# Interface changes in a nanobody against a bacterial pyrophosphokinase

The target is 2-amino-4-hydroxy-6-hydroxymethyldihydropteridine pyrophosphokinase from Alphaproteobacteria.

Target sequence: MTELAKIYVALGANLPCDGLSPQETLTEALQRMSGRSVTPVSVSGYWTSPAWPDPARPAYVNAVAEIATDLSAGRLLRVLQDIEDGLGRERNMRWDSRTLDLDIVDYRGLVVDEAELTLPHPRAQERAFVLLPLQEIAPGWVHPVSKRGISELISCLSDEVLAETRPIR

Starting nanobody, numbered sequentially rather than by an antibody scheme: EVKLVESGGGLVQPGGSLRLSCAASGSSEGFLIMGWYRQTPGKQRDLVADITLTGRTIYGDSVKGRFTISRDNTKNTVYLQMNSLKPEDTAVYYCYGLQPGKPLYWGQGTQVTVSS

All structures and outcomes here are computed, not measured, with shifts in binding read from how a structure prediction model scores each variant's interface.

## Round 1: T52Y

With T52Y in CDR2, computed binding goes down sharply. The threonine rests against T27 and Q31 on a target helix, whereas the tyrosine variant cannot be placed reliably. A large ring may not fit so close to the helix. The starting design remains the parent.

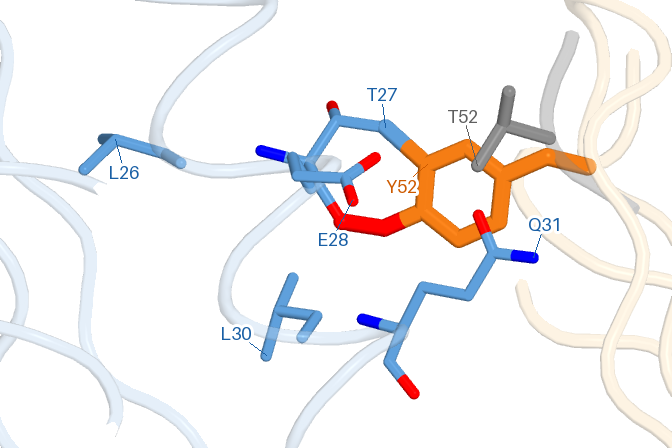
T52Y beside target L26, T27, E28, L30 and Q31, with the old side chain in gray, the new one in orange and target residues in blue. Each close-up shows one of several predicted models, with close polar atoms joined by dashes; the text goes by what most predictions agree on, which may be fewer bonds.

## Round 2: L32R/G101S

L32R/G101S is far inferior to the parent by the score. In the parent, CDR1's L32 grazes target T27, V43 and Y46, and CDR3's G101 shares a backbone hydrogen bond with target V43. The variant has no dependable bound structure, and the loss cannot be assigned to either change. Both are dropped.

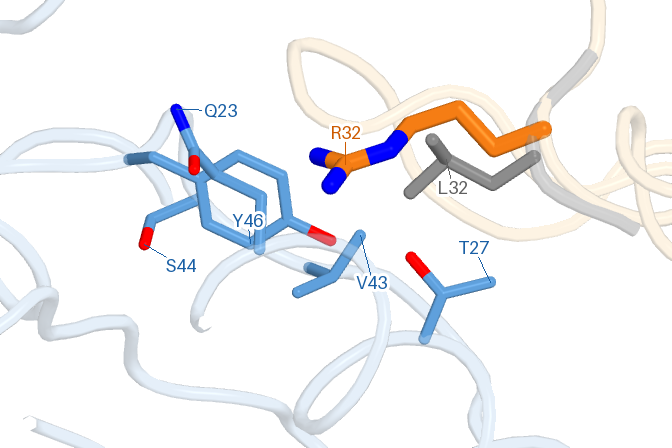
L32R, overlaid on the parent's pose, with target Q23, T27, V43, S44 and Y46.

## Round 3: L104V

L104V in CDR3 sends computed binding up substantially. Leucine and valine both lie against target V41 and hydrogen-bond to it backbone to backbone. Elsewhere, binder L32 settles against target Y46, and binder Y37 loses its hydrogen bond to target T39.

The local contacts do not explain the gain. Target V41 lies in a strand, however, and valine favors extended backbones, so it may steady the pairing. This variant becomes the parent.

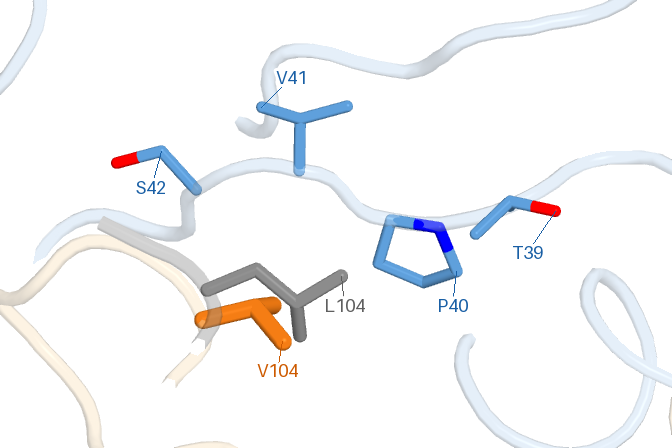
L104V with target T39, P40, V41 and S42.

## Round 4: R56Y

Computed binding falls steeply with R56Y in CDR2. The arginine lies along target E28 and forms a salt bridge with it, though it also sits near the positive target R32. Tyrosine keeps a backbone hydrogen bond to target Q31 and leans on that residue, but gives up E28. Losing the charge pair probably costs more than easing the repulsion returns, and the parent stands.

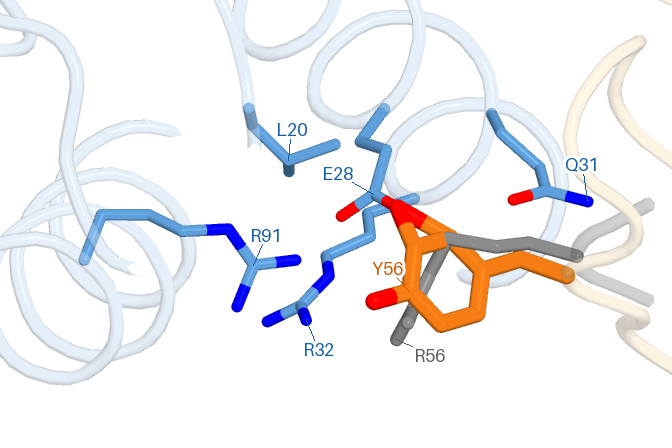
R56Y among target L20, E28, Q31, R32 and R91.

## Round 5: L32K

By the score, L32K in CDR1 is much inferior. The parent's leucine sits against the ring of target Y46, while the lysine variant yields no trustworthy placement. Both variants with a positive charge at position 32 fare badly, which suggests that a nonpolar side chain suits this spot. Leucine stays.

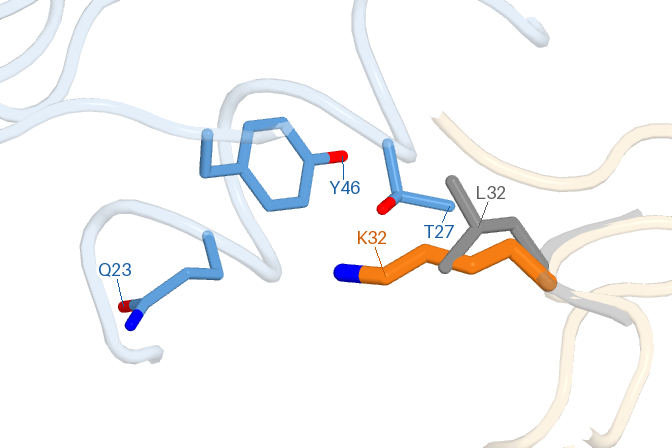
L32K, overlaid on the parent's pose, with target Q23, T27 and Y46.

## Round 6: G101R/K102R

The CDR3 pair G101R/K102R raises computed binding. Glycine 101 makes backbone hydrogen bonds with target V43 and S44. Arginine keeps the V43 bond and reaches target G45 and E136. Position 102 only skims the target strand with either side chain, and binder L32 loses its packing against target Y46.

The added surface at R101, with a positive charge near a glutamate, is a plausible source of the gain, but neither change is tested alone. Both enter the parent.

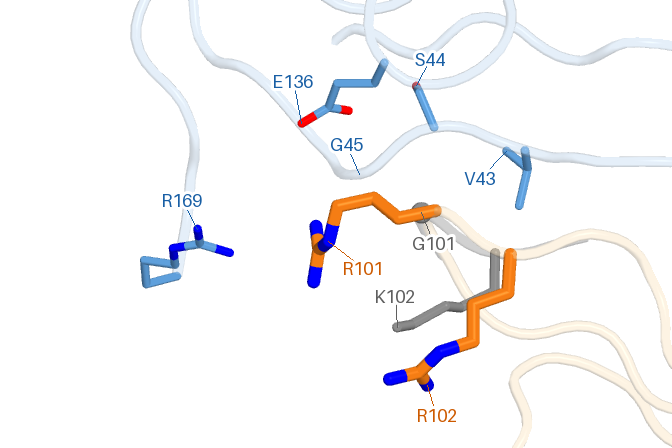
G101R/K102R with target V43, S44, G45, E136 and R169.

## Round 7: I33N

I33N in CDR1 brings computed binding down by a wide margin. Isoleucine nestles against target T27, L30 and Q31, while asparagine only brushes T27 and Q31. The shorter, polar side chain seems unable to replace the hydrophobic contact around L30, and it is not kept.

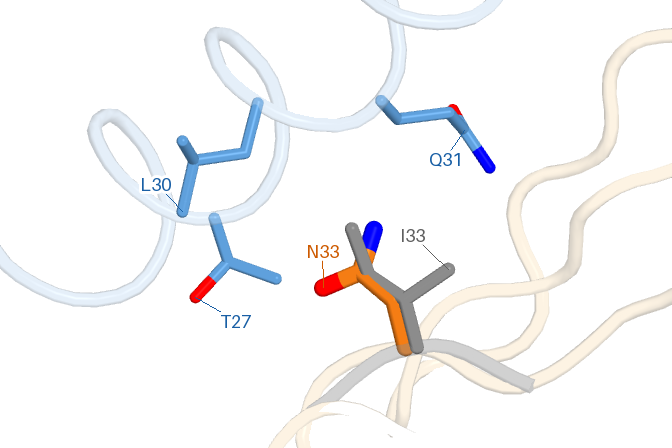
I33N facing target T27, L30 and Q31.

## Round 8: I33V

I33V is also far inferior by the score. Of the three target residues that isoleucine meets, valine retains just a faint contact with T27. Valine is nonpolar and only one carbon smaller, so hydrophobicity apparently is not enough without the length to reach the helix. The parent keeps I33.

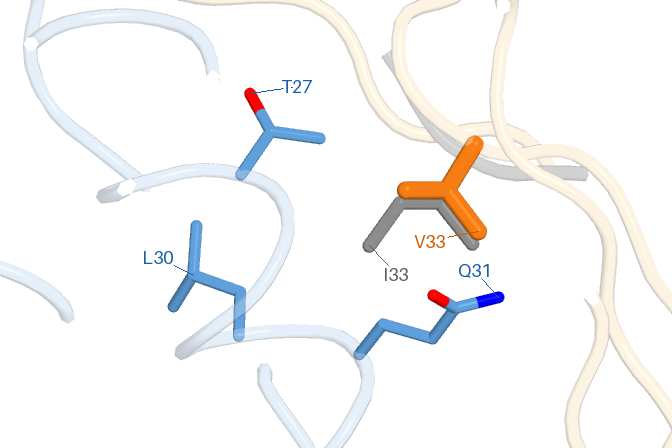
I33V facing target T27, L30 and Q31.

## Round 9: I58H

I58H in CDR2 leaves computed binding about level. Isoleucine touches target Q31 and S34, and histidine holds only Q31. The S34 contact therefore looks dispensable, at least when a ring occupies this position. The parent is unchanged.

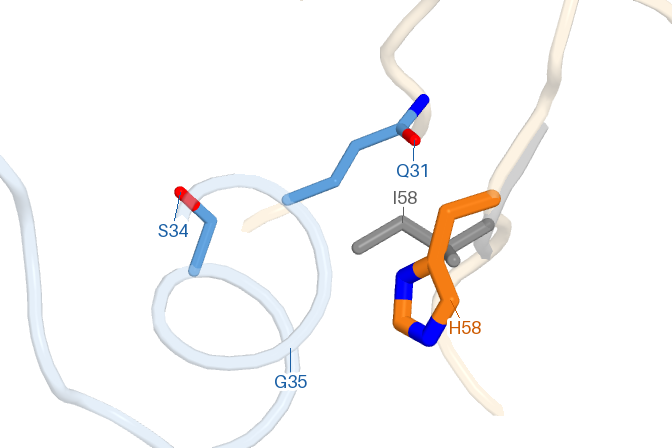
I58H near target Q31, S34 and G35.

## Round 10: P103L

After P103L in CDR3, computed binding drops heavily. Proline and leucine both make only glancing contact with target V41 and S42, so the contacts offer no explanation. Proline's constrained backbone may hold the loop so that binder residues 101 and 104 can pair with the target strand. It is retained.

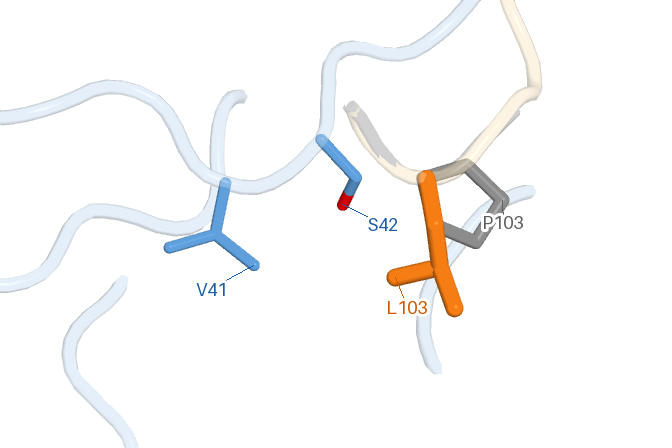
P103L beside target V41 and S42.

## Round 11: R56Y

R56Y, now made on the parent carrying R101 and R102, is inferior by the score. Here arginine contacts target L20 and E28, makes the E28 salt bridge and lies near the like charge of target R91. Tyrosine preserves the E28 packing and the backbone hydrogen bond to target Q31, and adds a hydrogen bond to target R32.

These contacts may explain why the loss is milder than in round 4, but they do not appear to replace the salt bridge. R56 stays.

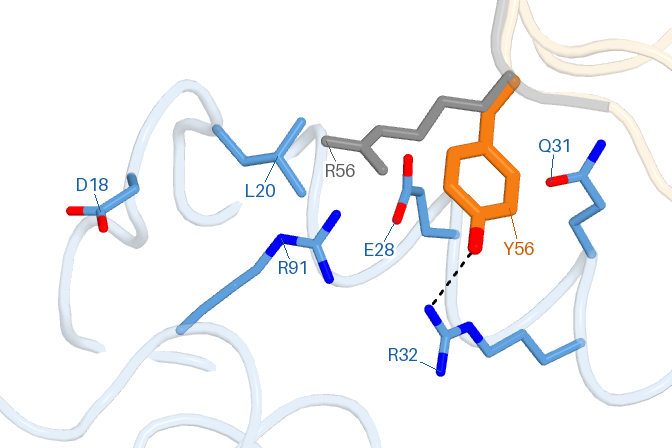
R56Y among target D18, L20, E28, Q31, R32 and R91.

## Round 12: V104I

Computed binding goes down with V104I in CDR3. The backbone pairing and packing with target V41 persist, while binder framework residue Y37 loses contact with target T39. Isoleucine is β-branched like valine, so strand preference alone cannot account for round 3. Since leucine and isoleucine both trail valine, its smaller size may let the binder seat better. The parent keeps V104.

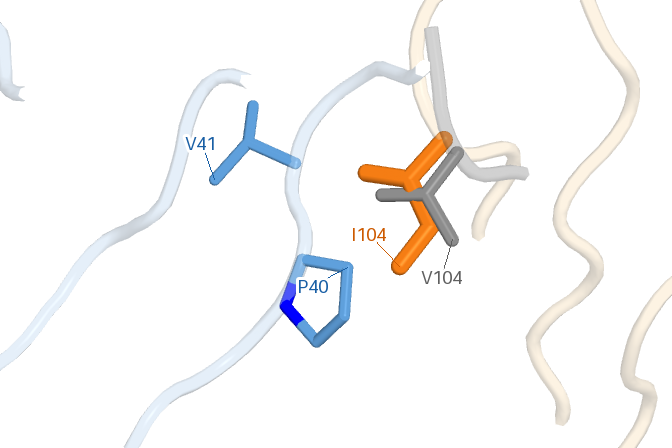
V104I with target P40 and V41.

## Round 13: I58V/V104I

The combination I58V/V104I proves greatly inferior by the score. Binder I104 again keeps the contacts with target V41. Binder V58 holds target Q31 but not S34, and binder R56 now lies close to the positive target R32.

The drop exceeds that of V104I alone, suggesting that I58V adds a cost in this setting. Histidine also gives up S34 without penalty, so reduced bulk or the added repulsion is a likelier cause. Neither change is adopted.

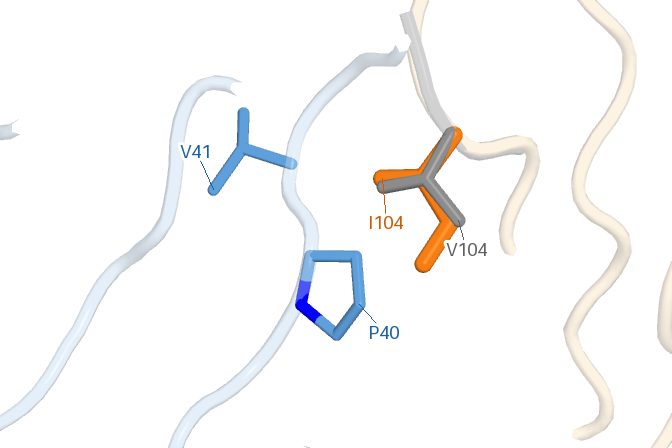
The V104I change of this pair, with target P40 and V41.

## Round 14: T54Y

T54Y in CDR2 is superior by the score. Threonine hardly reaches target E24, whereas tyrosine lies against both E24 and T27. Binder Y37 loses its contact with target T39, so that contact seems inessential. The ring probably spans a gap to the helix, unlike at position 52, where threonine is already in close contact. Y54 joins the parent.

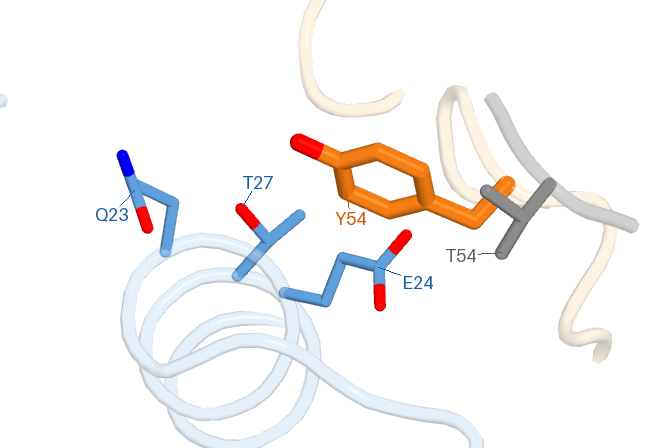
T54Y next to target Q23, E24 and T27.

## Round 15: I33L

Computed binding is essentially unchanged by I33L in CDR1. Both side chains pack against target L30 and Q31. Binder D50 gains packing with target Q31, while binder L47 loses it with target S34. Together with rounds 7 and 8, this suggests that position 33 needs nonpolar reach more than a particular branching. The parent retains isoleucine.

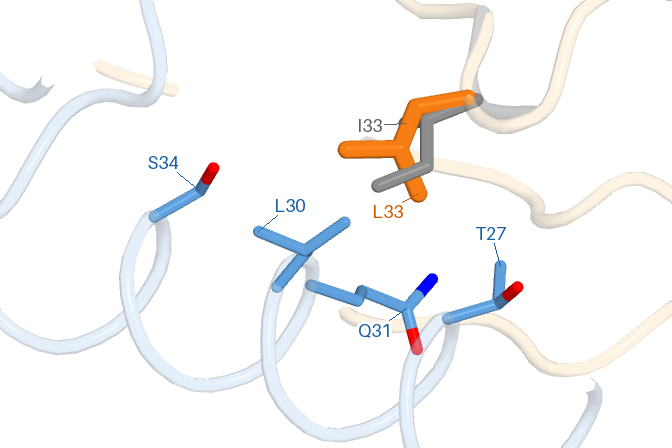
I33L with target T27, L30, Q31 and S34.

## The resulting design

The best design carries T54Y/G101R/K102R/L104V, and its computed binding is far above that of the start.

Final sequence: EVKLVESGGGLVQPGGSLRLSCAASGSSEGFLIMGWYRQTPGKQRDLVADITLYGRTIYGDSVKGRFTISRDNTKNTVYLQMNSLKPEDTAVYYCYGLQPRRPVYWGQGTQVTVSS

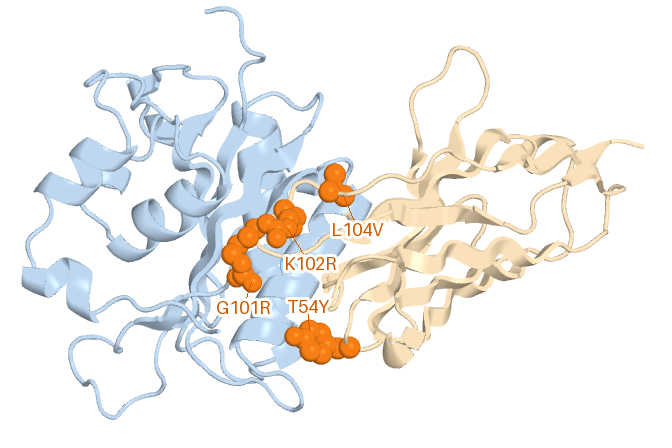
The whole final complex, with the target in pale blue, the binder in pale orange and side chains that differ from the start as orange spheres.

## What this target wants from a binder

The predictions favor a binder that covers the target's helical face from E24 to S34 and pairs with its strand at V41 and V43.

Against the helix, they favor isoleucine or leucine at binder position 33, a small threonine at 52, tyrosine at 54, and arginine at 56 opposite target E28. Position 58 accepts isoleucine or histidine. Binder D50 hydrogen-bonds to target Q31, and binder L47 and L98 add packing, though none of these three is varied.

Along the strand, the modelled interface rests on backbone hydrogen bonds from binder positions 101 and 104. It does best with compact valine at 104, proline at 103 and arginines at 101 and 102, which are tested only together.

The predictions argue against a positive charge at binder position 32, short or polar side chains at 33, a bulky ring at 52 and trading the salt bridge at 56 for tyrosine. They also disfavor leucine at 103 and larger aliphatic residues at 104, with isoleucine there faring worse still alongside valine at 58.